The starting design is an antibody Fv that lies across a largely helical Nif11 domain-containing protein from Pirellulaceae.

Target sequence: MNQEDPTFAEKMLFNANLQEFAMRIGFICGLEAQEKISQAEAYDRIKQLWKELKRSKRNLNIGSDVDKG

Starting design: VH: QVQLVQSGAEVKKPGASVKVSCKASGYTLTDSSIHWVRQAPGQGLEWIGEFILYFRVINYNEKFKSKATMTVDTSTNTAYMELSSLRSEDTAVYYCASLLLVEEPERKQYWGQGTLVTVSS VL: DIQMTQSPSSLSASVGDRVTITCSASSSVDDYYWYQQKPGKAPKLLIYDFNRLQSGVPSRFSGSGSGTDYTFTISSLQPEDIATYYCQQDSYDPVTFGQGTKVEIK

Backbone model:
């Protein structure tokens, strides 16, 4: 991790969190496709994971670039 | 099978610190988010914060940001919350709670049994 | 902070009665939760996502409403339902709870 660029470090960590988010979405979709959970339950779990990703973004100060797009 | 077990009751004097533990068994703590909630005697529930372990993010209720410090020891699968500069109004039962979203078909939210922290002069 | 205002603060009802608790949020939320707490125990989640029952929760419990106003209902009160009930939101930081409704049997 580059200690000389806090903005760079924050971007790297958020990129890792995007990858973690994508992977966890995949697991939830797998459970639904196998009918182990309902579509409504899958949607709710994705919603909860999204709320956590939003809090991650806020805590890492990734708001300025996202706010422009 | 999944269980959160908290440390025992504590009695502290004003100005002291306390560290409450929350040991998880039956799953790997880093696959979850951990929440801390307190309840003063005869009062309602108050959210202290969360540690979203798979995102490596701690989100404190602003009210507790200078009071509470949340940590995790992955080698013992245990979450901790340390409260500093204790005052009488910090007397409460403190709960840890865990939410697992991807590991089980059945939706599960787990709570520790609570830890009473009493602050008295 | 989002204020969650529960009503009533306490109630007393007979076994078999329909019990209704309301919760109003100071701003519109996109999720509502209902918890049951018995004395000396941790809270137990009953309802999430406005009206979905947690696994193992009896069908006599239900939730309804949208936006800022939500209703929790016990269709036929049972002796084991003596508890304090809390609403909760997590749409806005910090997570906040209602002040609680104590339900007793008479």
């Amino acid at each position: 991790m580059n200690q000389e660029d806090p903005t760079f470090a924050e971007k790297m960590l958020f990129n890792a969190n995007l990858q973690e988010f994508a992977m966890r979405i995949g697991f939830i979709c797998g459970l639904e496709a196998q009918e182990k959970i309902s579509q409504a339950e899958a949607y709710d779990r994705i919603k909860q994971l999204w709320k956590e990703l939003k809090r991650s973004k806020r805590n890492l100060n990734i708001g300025s670039d996202v706010d422009k797009g | 099978q999944v269980q959160l077990v908290q440390s025992g009751a504590e009695v502290k004097k004003p100005g002291a610190s306390v560290k409450v533990s929350c040991k998880a068994s039956g799953y790997t703590l880093t696959d979850s988010s951990i929440h801390w909630v307190r309840q003063a005697p005869g009062q309602g529930l108050e959210w202290i914060g969360e540690f979203i372990l798979y995102f490596r993010v701690i989100n404190y209720n602003e009210k507790f940001k200078s009071k509470a410090t949340m940590t995790v020891d992955t080698s013992t699968n245990t979450a901790y919350m340390e409260l500093s500069s204790l005052r009488s109004e910090d007397t409460a039962v403190y709960y840890c709670a865990s939410l697992l979203l991807v590991e089980e078909p059945e939706r599960k939210q787990y709570w520790g049994q609570g830890t009473l922290v009493t602050v008295s002069s | 902070d989002i204020q969650m205002t529960q009503s009533p603060s306490s109630l007393s009802a007979s076994v078999g009665d329909r019990v209704t608790i309301t919760c109003s949020a100071s701003s519109s939320v996109d999720d509502y939760y209902w918890y049951q707490q018995k004395p000396g125990k941790a809270p137990k989640l009953l309802i999430y996502d406005f009206n979905r029952l947690q696994s193992g929760v009896p069908s006599r419990f239900s939730g309804s409403g949208s936006g800022t106003d939500y209703t929790f209902t016990i269709s036929s009160l049972q002796p084991e339902d003596i508890a304090t009930y809390y609403c909760q939101q997590d749409s806005y930081d910090p997570v906040t709870f209602g002040q609680g409704t104590k339900v007793e049997i008479k």

All structures here are models, and every effect on binding is calculated rather than measured. Numbering is sequential along each chain; antibody residues are marked VH or VL, and unmarked residues are the target's.

In CDR-H2, VH Tyr54 and VH Phe55 rest against a surface that includes Glu20 and Glu52. CDR-H3 sets VH Leu101 against Arg45, Gln48 and Leu49, and VH Val102 against Arg24, Phe27 and Ile28. Aspartates in VL form salt bridges with Lys47, Lys51 and Arg58. Each trial modifies the best design so far, called the working design.

Trial 1 combines VH Tyr54Leu with VL Asp31Asn, and predicted binding is weaker. Leucine still meets Glu20 and Arg24 but loses tyrosine's contact with Leu49 and its hydrogen bond to Glu52. In CDR-L1, the neutral asparagine gives up salt bridges to Lys47 and Lys51. Either loss could be responsible.

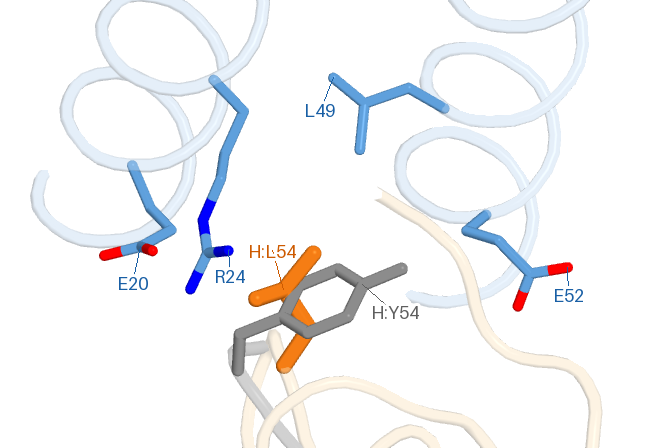
VH Tyr54Leu, with the old side chain in gray, the new one in orange, and target Glu20, Arg24, Leu49 and Glu52 in blue. Only one of the repeated predictions is pictured each time, with dashes for its possible hydrogen bonds; a bond that most other predictions lack is treated as absent in the text.

Trial 2, VH Tyr54Gln/Val102Ile, is predicted to stabilize the complex. Glutamine covers less surface than tyrosine but keeps the Glu52 hydrogen bond. Isoleucine stays against Arg24 and Ile28, leaves Phe27, and takes over a backbone hydrogen bond to Arg45 from VH Leu101. The contacts do not clearly explain the gain. Both swaps enter the working design.

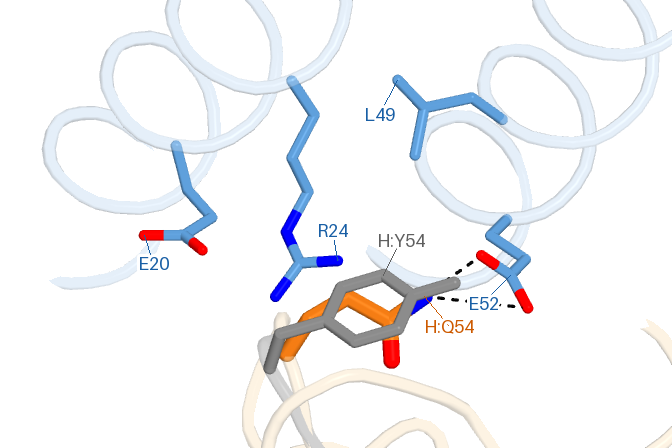
VH Tyr54Gln beside target Glu20, Arg24, Leu49 and Glu52.

With VH Ile102Phe and VL Asp93Asn in trial 3, the modelled interaction gets much weaker. The phenyl ring reaches Phe27 as well as Arg24 and Ile28, while the asparagine in CDR-L3 loses the salt bridge to Arg58. The missing charge pair is a plausible cause, although the ring's effect is not separated from it.

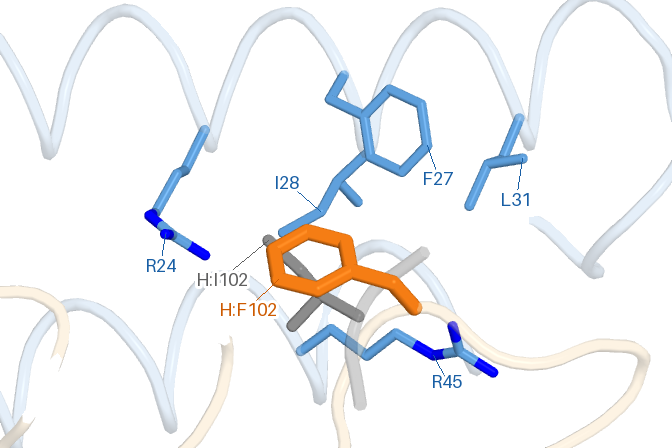
VH Ile102Phe among target Arg24, Phe27, Ile28, Leu31 and Arg45.

Trial 4, VL Tyr33Lys/Asp90Glu, is computed to be strongly unfavorable. The tyrosine's hydrogen bond to Gln48 disappears, and lysine brings positive charge toward an already basic surface. Glutamate keeps the aspartate's charge but not its salt bridge to Lys51, suggesting that length matters too.

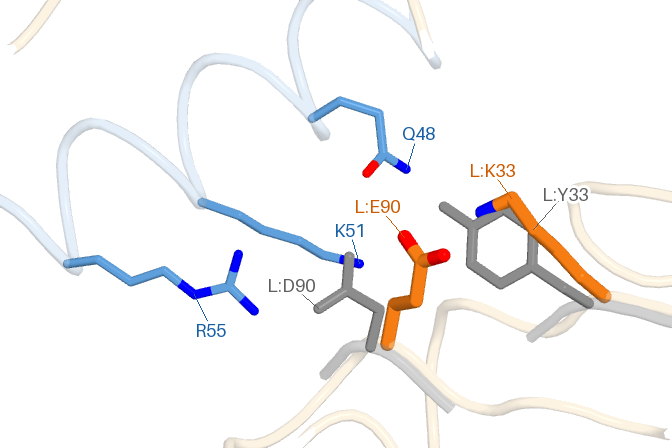
VL Asp90Glu and VL Tyr33Lys near target Gln48, Lys51 and Arg55.

Trial 5 makes three swaps, VH Gln54Tyr/Glu103Leu/Glu106Asp, and the design is predicted to bind better. The restored tyrosine regains Glu20 and Leu49 while still hydrogen-bonding to Glu52. In CDR-H3, the new leucine only grazes Leu31 and Arg45, and the aspartate makes no lasting contact. The ring offers the most visible explanation, but the three are not tested separately. All are carried forward.

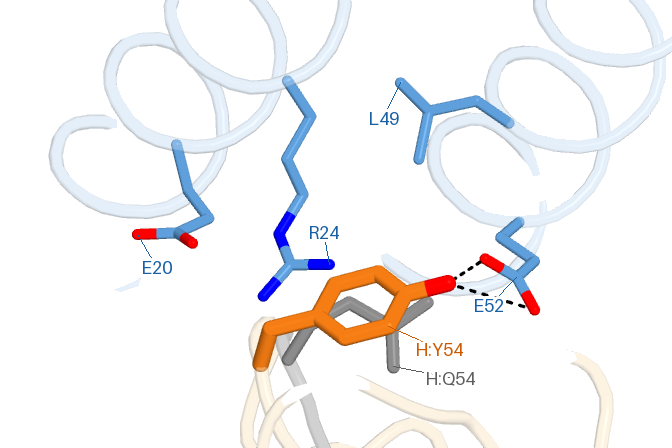
VH Gln54Tyr beside target Glu20, Arg24, Leu49 and Glu52.

For VH Ile102Phe/Pro105Gly in trial 6, predicted binding is stronger. Isoleucine was touching Arg24 and Phe27; phenylalanine adds Ile28 and Leu49. Glycine keeps the backbone hydrogen bond to Arg45 and forms another with the backbone of Lys36, in a target loop. Unlike proline, glycine has an amide hydrogen and can turn freely, which may also help seat the ring that fared poorly in trial 3. The pair joins the working design.

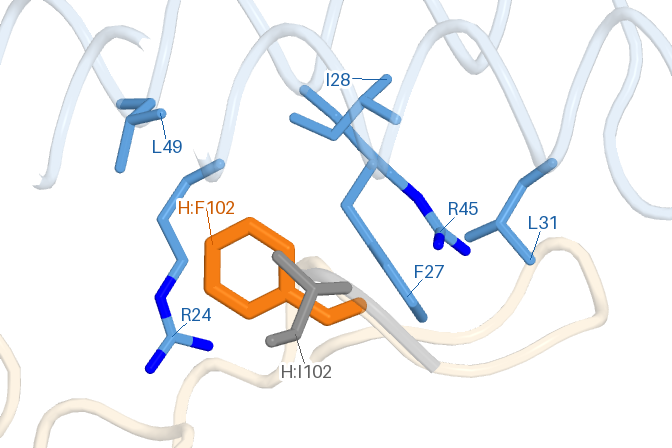
VH Ile102Phe among target Arg24, Phe27, Ile28, Leu31, Arg45 and Leu49.

Trial 7 joins VH Phe55Leu/Phe102Tyr with VL Tyr33Asn and is predicted to destabilize the complex substantially. Leucine loses the ring's contacts with Phe21, Leu49 and Leu53, along with a backbone hydrogen bond to Asn17. The more polar VH Tyr102 no longer meets Leu49, and the short VL Asn33 loses hydrogen bonds to Gln48 and Lys51. Several losses may add up here.

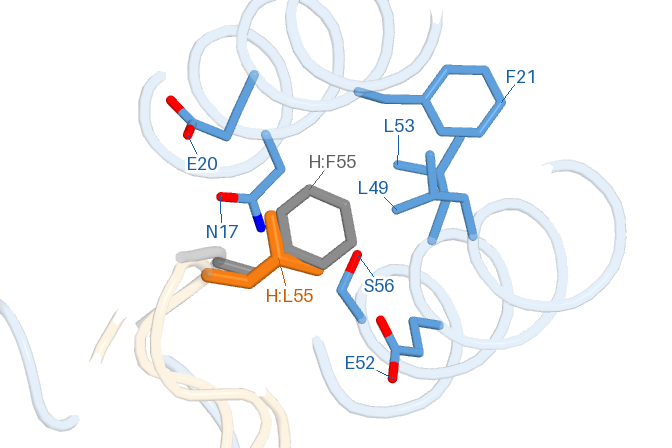
VH Phe55Leu with target Asn17, Glu20, Phe21, Leu49, Glu52, Leu53 and Ser56.

In trial 8, VH Leu101Ile with VL Phe50Ala/Asp93Asn is predicted to bind worse. Isoleucine keeps leucine's partners, Arg45, Gln48 and Leu49, and neither residue at VL position 50 engages the target steadily. VL Asp93, which now rests against Arg55, loses that contact as asparagine. CDR-H2 also sheds backbone hydrogen bonds to Asn17 and Asn59, so the cause is hard to locate.

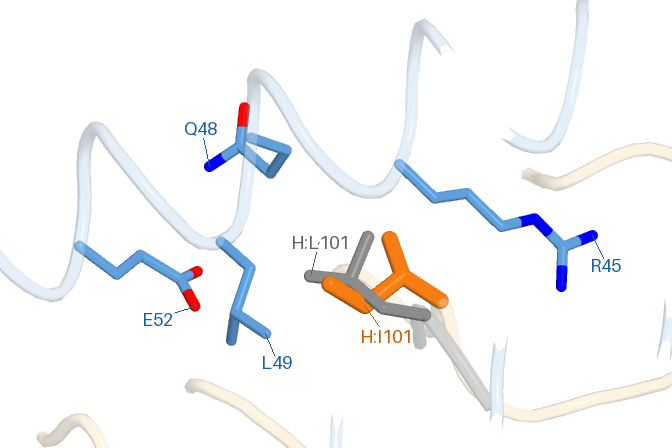
VH Leu101Ile near target Arg45, Gln48, Leu49 and Glu52.

Trial 9, VL Asp93Asn/Val95Phe, leaves predicted binding essentially unchanged. Asparagine again lets go of Arg55, while phenylalanine reaches that arginine where valine did not. One contact may replace the other, or VL Asp93 may matter little without its earlier bridge to Arg58. Neither swap is kept.

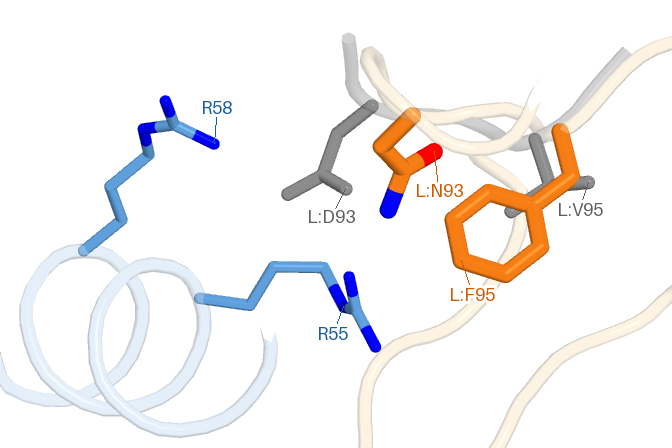
VL Asp93Asn/Val95Phe near target Arg55 and Arg58.

When trial 10 pairs VH Leu101Val with VL Tyr48Arg, the modelled interaction gets far weaker. The shorter valine holds Arg45 but loses Gln48 and Leu49. The framework arginine replaces tyrosine's contact with Asp44 by salt bridges to Glu41 and Asp44, while VH Lys108 loses its bridge to Glu41. The new charge pairs apparently cannot make up for what is lost.

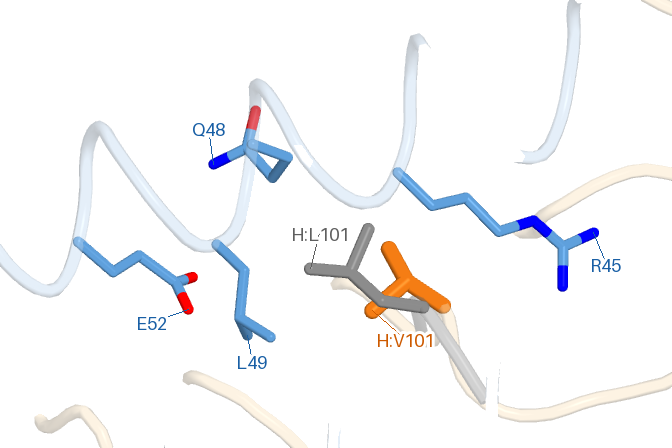
VH Leu101Val near target Arg45, Gln48, Leu49 and Glu52.

VH Tyr54Gln/Lys108Asn, in trial 11, is computed to be highly unfavorable. Glutamine keeps Arg24 and Glu52 but gives up Glu20 and Leu49. In CDR-H3, asparagine loses the lysine's salt bridges to Glu41 and Asp44. Since glutamine was part of a favorable pair in trial 2, the lost charge is the likelier cause, though the background has changed.

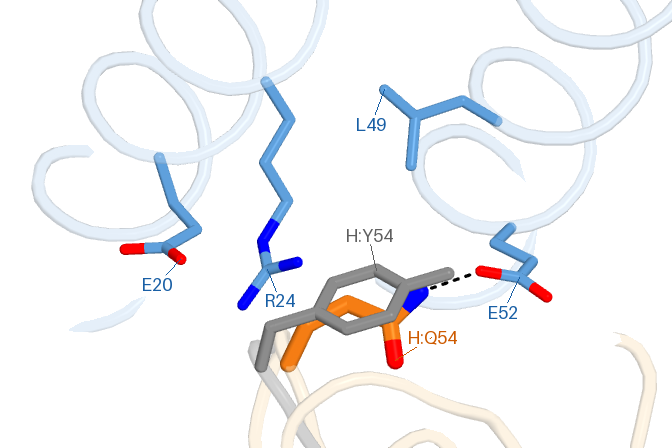
VH Tyr54Gln beside target Glu20, Arg24, Leu49 and Glu52.

Trial 12 returns two positions to their starting residues with VH Phe102Val/Gly105Pro, and predicted binding is much weaker. Valine retains Arg24, Phe27 and Ile28 but falls short of Leu49. Proline touches Lys36 without the backbone hydrogen bond to it. This supports the phenylalanine and glycine as a pair, without dividing the credit.

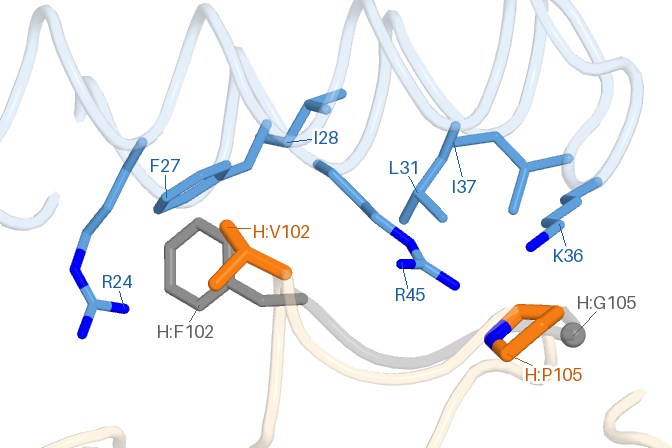
VH Phe102Val/Gly105Pro with target Arg24, Phe27, Ile28, Leu31, Lys36, Ile37 and Arg45.

In trial 13, VH Ile52Leu with VL Tyr33Phe is predicted to destabilize the complex. Leucine lies against Glu52 just as isoleucine did in CDR-H2. Phenylalanine lacks the hydroxyl that bonded to Gln48 and Lys51, and hardly meets either. Together with the lysine and asparagine trials at this position, the result suggests that both the ring's reach and its polar tip matter.

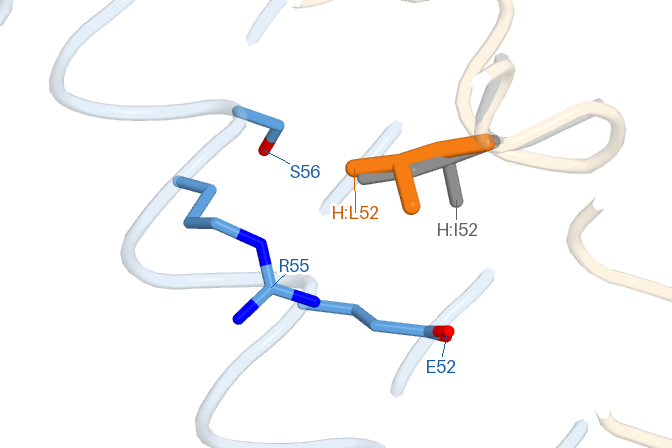
VH Ile52Leu near target Glu52, Arg55 and Ser56.

Trial 14, VH Ser33Asn/Ile58Thr, is predicted to bind about as well as the working design. In CDR-H1, asparagine preserves serine's hydrogen bond to Glu52 and adds some packing there. In CDR-H2, threonine loses the backbone hydrogen bond to Asn59. The effects may be small or may cancel, and the swaps are not kept.

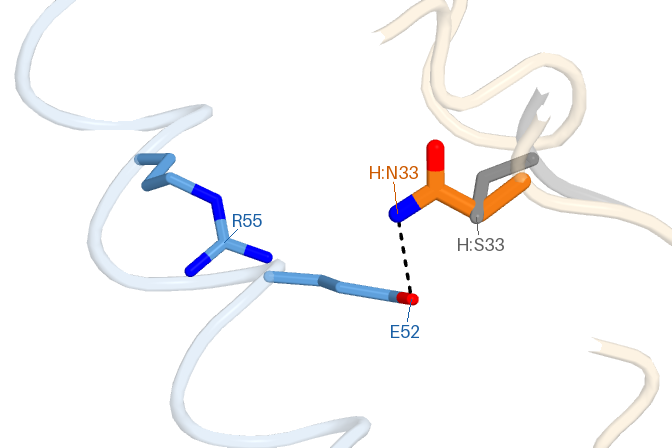
VH Ser33Asn near target Glu52 and Arg55.

Trial 15 combines VH Asp31Glu/Tyr54Arg with VL Asp31Asn, and the design is predicted to bind far worse. The longer glutamate in CDR-H1 loses the salt bridge to Arg24. Arginine pairs with Glu52 but abandons the ring's contacts with Glu20, Arg24 and Leu49. VL Asn31 again forfeits the bridges to Lys47 and Lys51. The new charge pair seems a poor exchange for these losses.

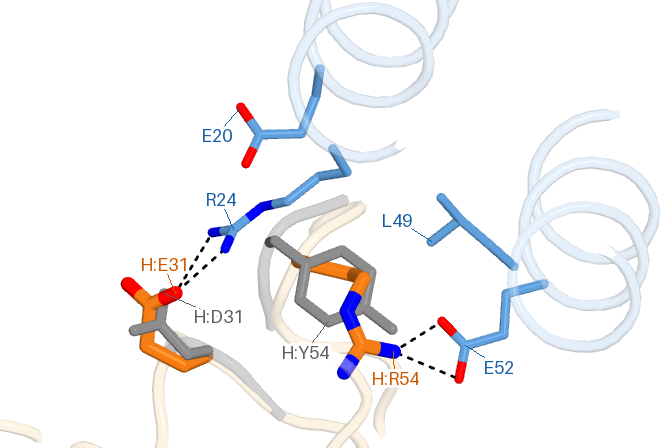
VH Tyr54Arg/Asp31Glu with target Glu20, Arg24, Leu49 and Glu52.

The best design overall comes from trial 6 and is predicted to bind far better than the start, with a confidently modelled interface. Its net changes are VH Val102Phe/Glu103Leu/Pro105Gly/Glu106Asp, all in CDR-H3.

Final design: VH: QVQLVQSGAEVKKPGASVKVSCKASGYTLTDSSIHWVRQAPGQGLEWIGEFILYFRVINYNEKFKSKATMTVDTSTNTAYMELSSLRSEDTAVYYCASLLLFLEGDRKQYWGQGTLVTVSS VL: DIQMTQSPSSLSASVGDRVTITCSASSSVDDYYWYQQKPGKAPKLLIYDFNRLQSGVPSRFSGSGSGTDYTFTISSLQPEDIATYYCQQDSYDPVTFGQGTKVEIK

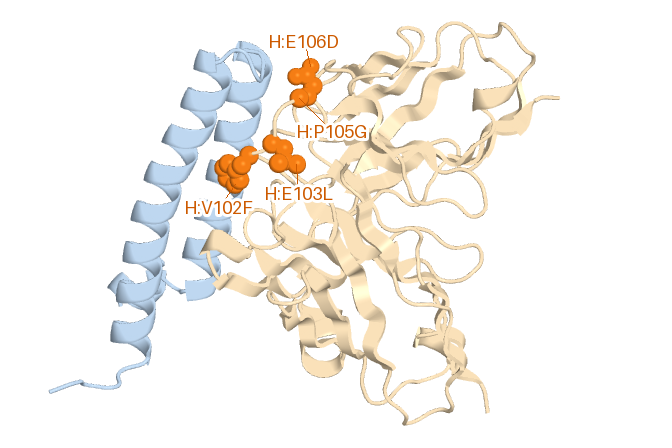
The final complex, with the target in pale blue, the binder in pale orange, and side chains that differ from the start as orange spheres.

Against this target, the predictions favor large side chains converging on Leu49 and its neighbors: tyrosine at VH 54, which also hydrogen-bonds to Glu52, phenylalanine at VH 55, leucine at VH 101, and phenylalanine at VH 102. That last ring is favored together with glycine at VH 105, whose backbone engages Lys36 and Arg45.

Around this core, they favor precisely placed polar groups. VH Asp31 pairs with Arg24, VH Lys108 with Glu41 and Asp44, and VL Asp31 and VL Asp90 with the lysine patch formed by Lys47 and Lys51. VL Tyr33 supplies a hydroxyl to Gln48 and Lys51.

The changes to avoid are shrinking VH 55 or VH 101, neutralizing or lengthening those aspartates, removing the charge at VH 108 or the hydroxyl at VL 33, and trading an interface tyrosine for arginine to gain a salt bridge. Because every trial changes several residues, these predicted preferences are firmer for the combinations than for any single swap.